Client: My target is an SCP domain-containing protein from Deinococcus.

Target sequence: MTGMSTTRVLGAFALLLLGSASAQSLESQLLARLNDLRVAGVRCPTGTKAPAPRLNYSVTLASAAQQQALYMAATGRITHYGENGSTPKVRAASFGEHATSVTEIIFMGSPGPFERAVTWWLNSAVHCNVFTDARYASAGVSVLTGARGTAFVVVFSSNR

Starting minibinder: MELTPAQQELLDFMIEAYRKQNGGKPPTPEFLETMREIVHEDEKGGNPGLIQLRQSLADLEDLPLTPEQRAAFDREFERLKNRLR

Folding the sequences together gives this model.
Amino acid sequence: MTGMSTTRVLGAFALLLLGSASAQSLESQLLARLNDLRVAGVRCPTGTKAPAPRLNYSVTLASAAQQQALYMAATGRITHYGENGSTPKVRAASFGEHATSVTEIIFMGSPGPFERAVTWWLNSAVHCNVFTDARYASAGVSVLTGARGTAFVVVFSSNR
Amino acid sequence: MELTPAQQELLDFMIEAYRKQNGGKPPTPEFLETMREIVHEDEKGGNPGLIQLRQSLADLEDLPLTPEQRAAFDREFERLKNRLR
């Protein structure tokens, strides 16, 4: 066994793969954080929210979230209107999601943990009411850092 | 830690935007501390003051604003943007 060639190459690939898994794990951690809040129930600015069921992860909604996160990170615009004026429902439909209700919450901030986005959403009546709403059954998440900041996008859909 | 005059003006704008979204209610002391921390971090690069200004404006996007209210926010946005430069 030559001591440096094979082991170092595998170590380098493993490190790169761990970095990628950590980025995906960040989106999974944010969804888990929102779900913990839903299950526990929270106090929104409009009042106490009863516990809601956990959101199921959706690849379709995650693709829609990524499209909007890319737009926000590239332009520095913080808006629900994306490329060509697309809305959250239109973006989700382009990936095959046709639920009756599709909405999103967004945040853009400095590089750092997602907890500031969560705190911001909890303290905004509109956003707190959205992510705690029991009508939504599925969600997709994208977190993307660009030159204009880190974009956090969560897209929600109803069962029906 | 103390905010600069420009940082304090950004914080004041964020508080006013919050009140308009929340039926005139002020932020809780806990949330105000969070807002202050966010505004204070602008030394880290990436122009966090401008990011937070855009975030506050985006949060108002879902409110029906009168033309006068929109004009007032647009003027304040341009003023604060120039101060954060």

Consultant: The structures and binding outcomes here are all computed predictions, not measurements.

Client: Suppose someone put glycine in place of the binder's Met14. Would that be an upgrade for binding?

Consultant: No, the prediction is more of a wash. Met14, in the first helix, rests against the target's Trp120, and glycine has no side chain to do so. The binder's Gln52 picks up contact with that tryptophan, which may compensate. We keep the starting design as the reference.

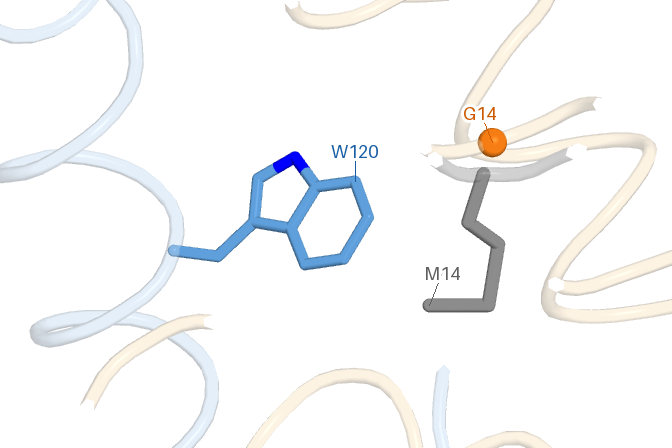
Glycine in place of Met14 near Trp120, with the old side chain gray, the new residue orange and the target blue. Each close-up shows one of several predicted models, with close polar atoms joined by dashes; some don't hold up in repeat predictions, and the text doesn't count them.

Client: In which direction does alanine in place of Ile51 shift affinity?

Consultant: Downward; predicted affinity drops. From the third helix, Ile51 lies against the target's Met108 and Gly109. With alanine there is no reliable pose to inspect, but a methyl group is probably too small to cover that patch.

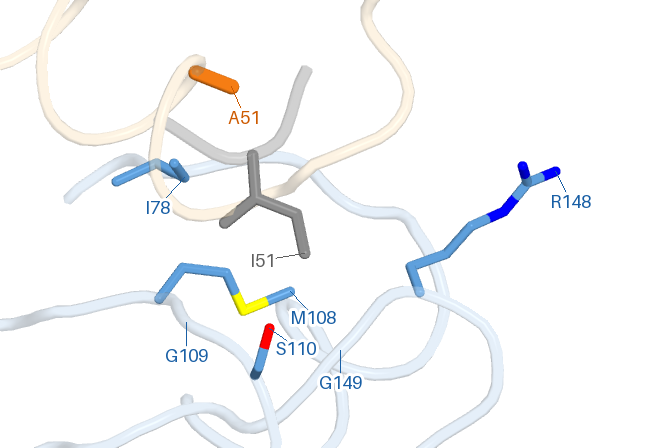
Alanine in place of Ile51, with the target's Ile78, Met108, Gly109 and Ser110.

Client: Does the variant with methionine in place of Ile38 hold on more tightly?

Consultant: Seemingly not; its modelled grip stays similar. Ile38, in the second helix, contacts the target's Arg116 and Trp120. The longer methionine also reaches Phe107, without a clear benefit, so isoleucine stays.

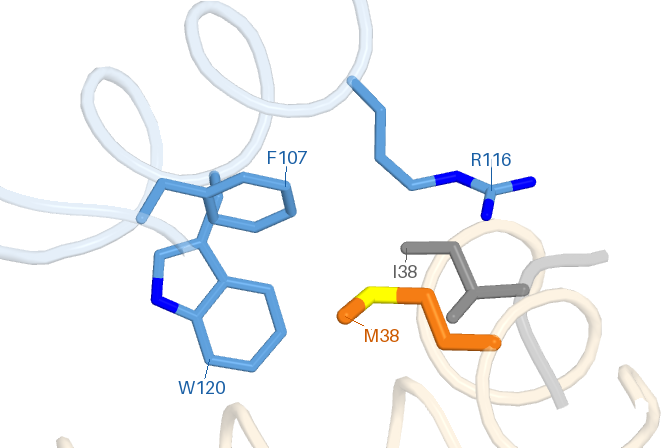
Methionine in place of Ile38, beside the target's Phe107, Arg116 and Trp120.

Client: How does valine in place of Glu61 affect the bound state?

Consultant: It is predicted to be destabilised. Glu61, in the third helix, only brushes the target's Ile78 and Thr79, and the variant has no dependable pose. So slight a contact hardly explains the loss, though valine is less suited to helices.

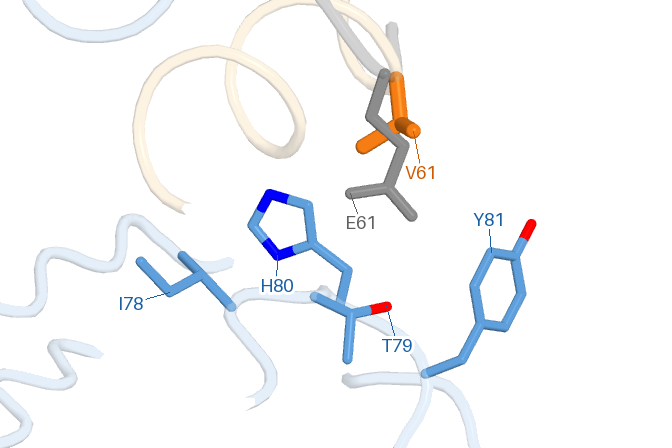
Valine in place of Glu61, near target residues Ile78 to Tyr81.

Client: Does arginine in place of Glu61 make the binder stick better?

Consultant: No, it makes predicted binding far worse, again with no trustworthy pose. Arginine suits helices, so helix stability cannot explain both results. Both substitutions remove a carboxylate, suggesting that this target loop prefers an acidic neighbour. Glu61 stays.

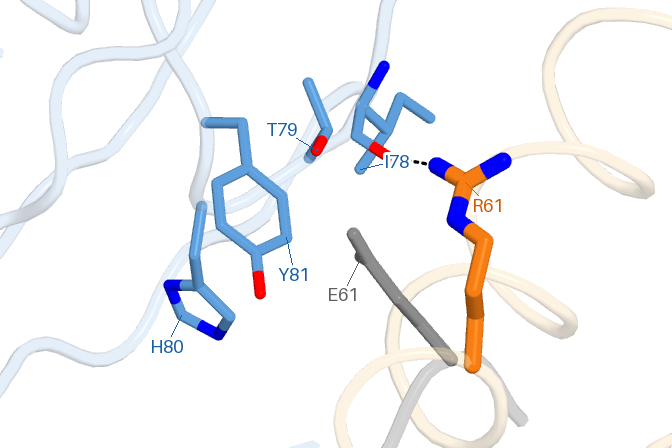
Arginine in place of Glu61, near target residues Ile78 to Tyr81.

Client: Evaluate glycine in place of Pro48.

Consultant: It is predicted to outperform the reference, and replaces it. Pro48, in the loop before the third helix, grazes the target's Ser110, while glycine makes no lasting contact. Elsewhere, the binder's Asp42 gains a hydrogen bond to Ser110 and its Glu61 settles against the target's Tyr81, though its Lys25 loses a backbone bond to the target's Pro45. A more flexible loop may let the helices seat better.

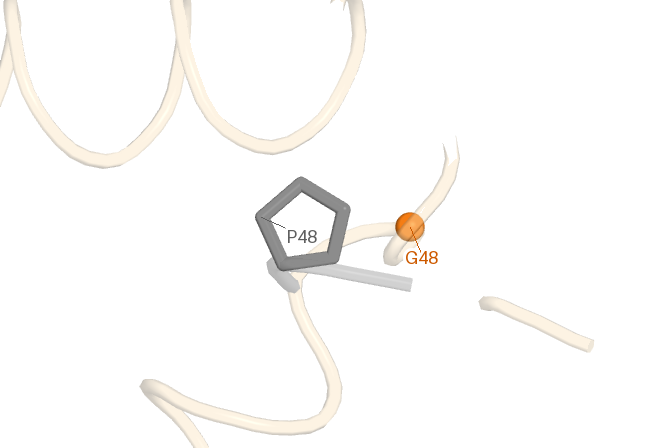
Glycine in place of Pro48, with the old binder overlaid on the new pose and no target residue close enough to show.

Client: Would glutamine in place of Asn47 be an upgrade?

Consultant: No, the computed result is about even. In the same loop, Asn47 only skims the target's Ser110. The longer glutamine hydrogen-bonds to the target's Ala147 backbone and leans on Arg148, yet these contacts bring no evident gain. Asn47 stays.

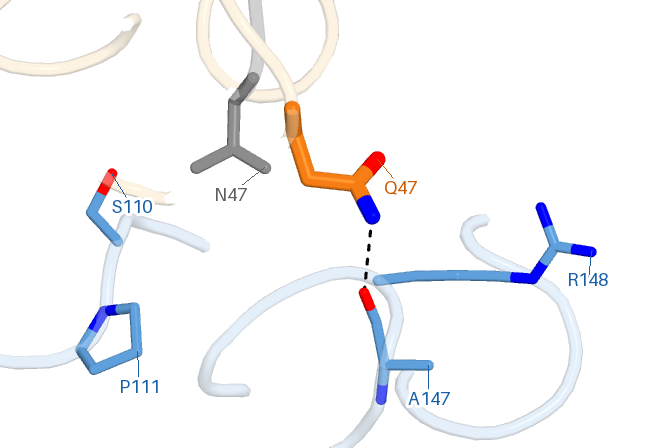
Glutamine in place of Asn47, among the target's Ser110, Pro111, Ala147 and Arg148.

Client: Which way does affinity move with valine in place of Asn22, glutamine in place of Glu41 and leucine in place of Asp42?

Consultant: Sharply downward in the prediction, with no reliable pose. Asn22, in the first helix, bonds to the target's Ala125 backbone. In the second, Asp42 bonds to the target's Ser110 and Glu41 lightly touches its Arg116. Valine and leucine side chains cannot hydrogen-bond, and glutamine removes a charge, but the loss cannot be assigned to any one substitution. None is kept.

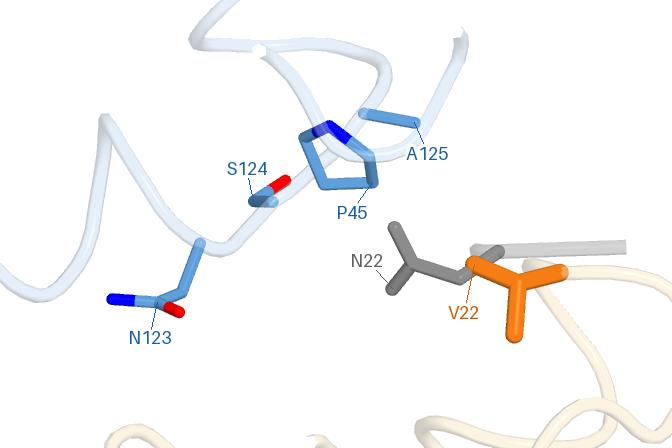
Valine in place of Asn22, with the variant overlaid on the earlier pose near the target's Pro45, Asn123, Ser124 and Ala125.

Client: Is the grip tighter with asparagine in place of Tyr18, glutamate in place of Gln21 and leucine in place of Gln52?

Consultant: Seemingly yes, as modelled, and all three enter the reference. In the first helix, Asn18 keeps tyrosine's hydrogen bond to the target's Asn123 backbone, without the ring's packing. Gln21 scarcely meets the target's Ser124, whereas Glu21 rests on it and hydrogen-bonds to it. Leu52, in the third helix, gives up glutamine's faint contacts. The binder's Asn22 and Lys25 also gain bonds to the target's backbone. A richer polar network may be responsible, but no substitution earns the credit alone.

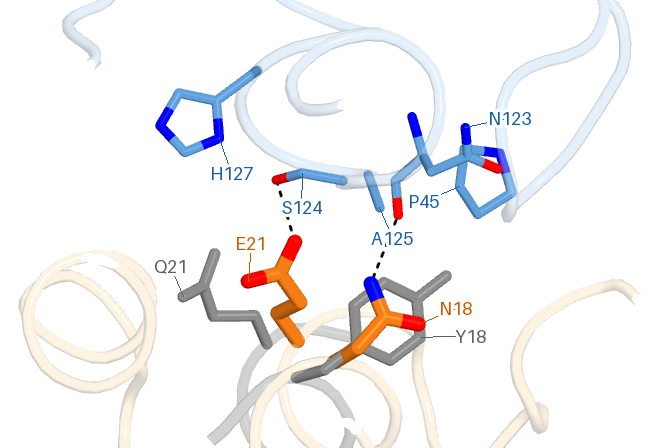
Glutamate in place of Gln21 and asparagine in place of Tyr18, near the target's Asn123, Ser124, Ala125 and His127.

Client: What does valine in place of Asn18 do to the bound state?

Consultant: It is predicted to be strongly destabilised. Valine loses the bond to the target's Asn123 backbone and finds no stable contact instead. Tyrosine and asparagine both supply that bond, so a hydrogen-bonding side chain appears to matter more than size. Asn18 stays.

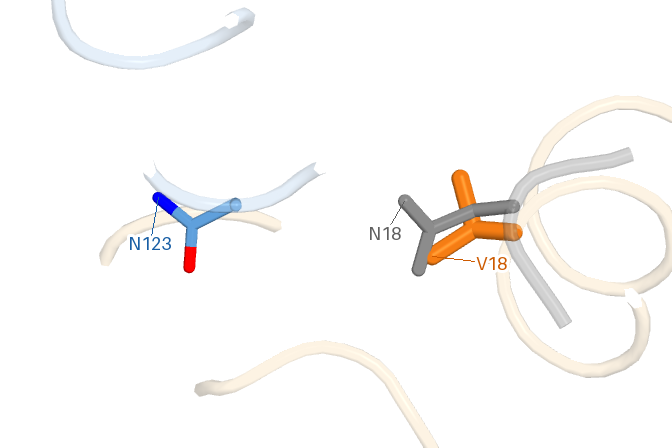
Valine in place of Asn18, beside the target's Asn123.

Client: Does asparagine in place of Gly45 help the binder stick?

Consultant: Yes, it improves predicted binding and joins the reference. Gly45, at the end of the second helix, has no persistent contact, while asparagine just reaches the target's Ser110. An amide suits a serine hydroxyl, though this light touch only partly explains the gain.

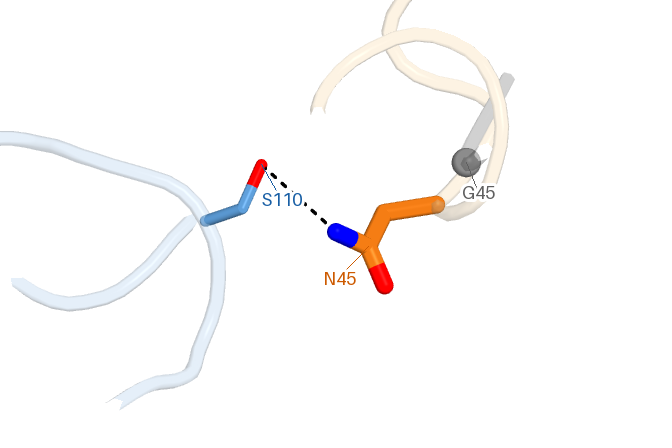
Asparagine in place of Gly45, near the target's Ser110.

Client: How does methionine in place of Ile38 compare with the present reference?

Consultant: It is predicted to outperform it, and is carried forward. Here isoleucine contacts only the target's Arg116. Methionine spans Phe107, Arg116 and Trp120, and the binder's Glu37 gains a salt bridge to Arg116. This substitution makes little difference in the starting design, where isoleucine already reaches Trp120, so it may now be filling a gap.

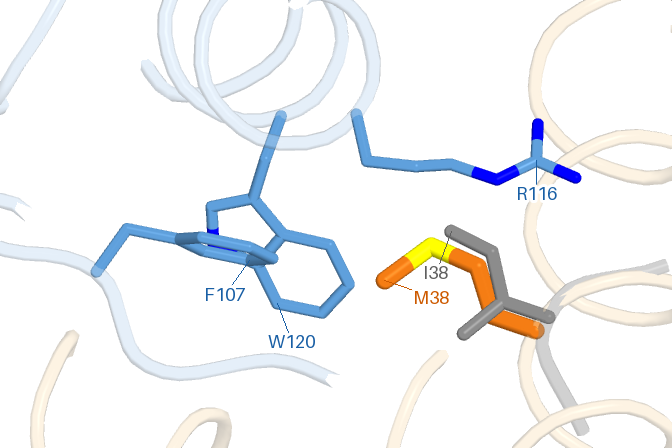
Methionine in place of Ile38, with the target's Phe107, Arg116 and Trp120.

Client: Suppose we put phenylalanine in place of Ser56. Is that an upgrade?

Consultant: No, a large predicted downgrade. Ser56, in the third helix, sits at the fringe of the target's Trp120. Phenylalanine presses against that ring, but the binder's Met14 loses contact with it, and its Glu21 loses a bond to the target's Ala125 backbone. The added bulk may displace the first helix.

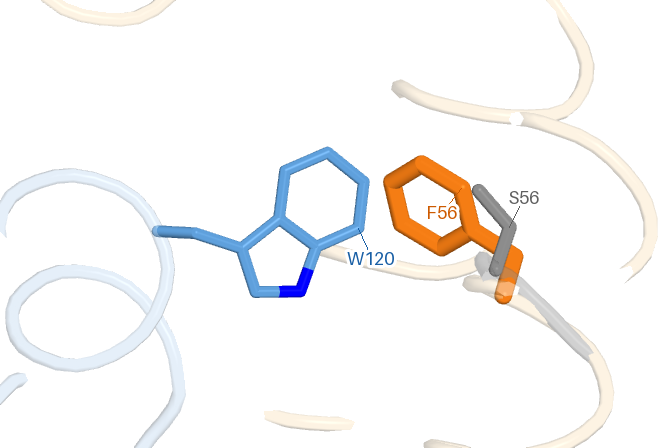
Phenylalanine in place of Ser56, beside the target's Trp120.

Client: Where does alanine in place of Leu50 send affinity?

Consultant: In neither direction; predicted affinity is about unchanged. Neither residue engages the target consistently from this spot in the third helix. The binder's Arg54 gains a bond to the target's Gly76 backbone, to little effect, and Leu50 stays.

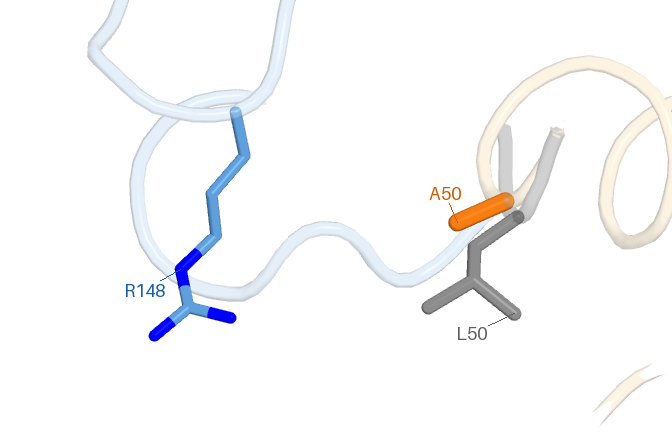
Alanine in place of Leu50, near the target's Arg148.

Client: Does aspartate in place of Ser56 give a tighter hold?

Consultant: Seemingly not; the modelled grip loosens, though less than with phenylalanine. Aspartate also meets the target's Trp120 more fully than serine, while the binder's Glu21 loses contacts with Ser124 and Ala125, and its Glu61 loses a bond to Thr79. Two very different, larger residues both cost contacts elsewhere, suggesting that space is limited. Ser56 stays.

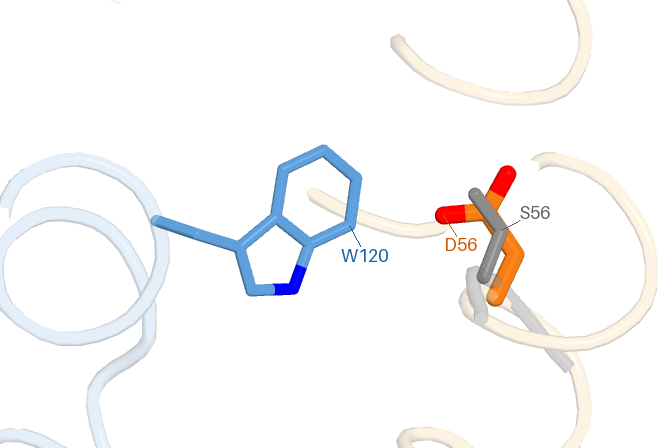
Aspartate in place of Ser56, beside the target's Trp120.

Client: How would you characterise the bound state with tyrosine in place of Glu37?

Consultant: Essentially unaltered, by prediction. Glu37, in the second helix, forms a salt bridge with the target's Arg116, and tyrosine holds no contact. The bridge seems dispensable, perhaps because the binder's Glu41 can pair with the same arginine. Glu37 stays.

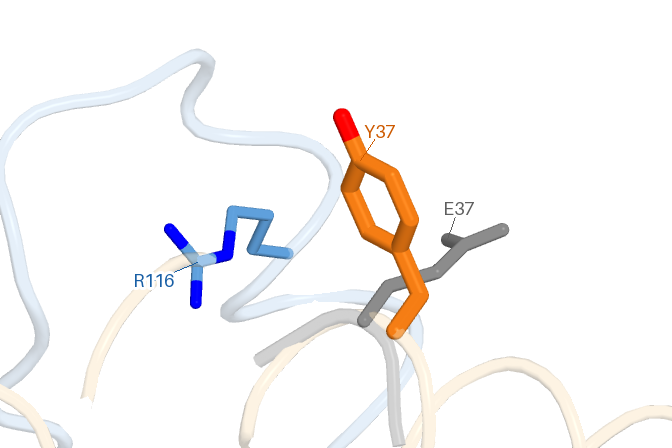
Tyrosine in place of Glu37, near the target's Arg116.

Client: Which design is best overall?

Consultant: The one carrying Asn18, Glu21, Met38, Asn45, Gly48 and Leu52. It is predicted to bind far better than the start, with a confidently modelled interface.

Final sequence: MELTPAQQELLDFMIEANRKENGGKPPTPEFLETMREMVHEDEKNGNGGLILLRQSLADLEDLPLTPEQRAAFDREFERLKNRLR

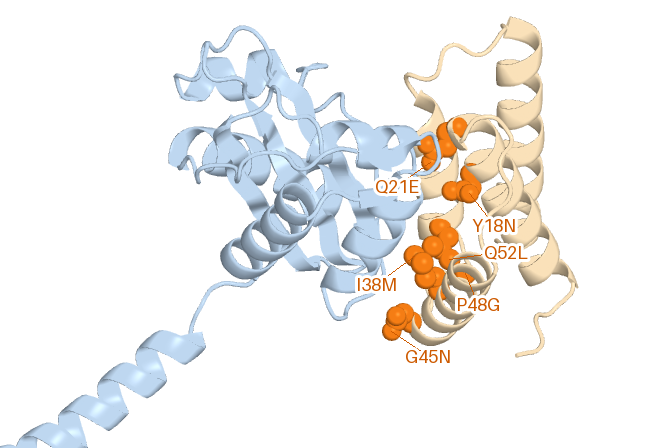
The final complex, with the target pale blue, the binder pale orange and side chains that differ from the start as orange spheres.

Client: What does this target want from a binder?

Consultant: The predictions favor nonpolar cover around the target's Trp120, Phe107 and Met108. The binder's Met38 and Ile51 suit this surface, with Phe31 also on Trp120. Its Gln55 and Asp59 hydrogen-bond to the Met108 backbone and Trp120 respectively, although these two and Phe31 are never varied.

Around that core, they favor polar partners: a hydrogen-bonding side chain at binder position 18 for the target's Asn123 backbone, Glu21 and Asn22 along the stretch from Asn123 to Val126, Asn45 bonding to Ser110, and Glu61 against Thr79, His80 and Tyr81. Glycine is preferred to proline at binder position 48.

They disfavor shrinking Ile51 to alanine, enlarging Ser56, valine at 18, valine or arginine at 61, and removing the polar groups or charges at 22, 41 and 42 together. Binder positions 14, 37, 47 and 50 tolerate the substitutions tried. An added contact is no guarantee of better predicted binding, especially when it costs others nearby.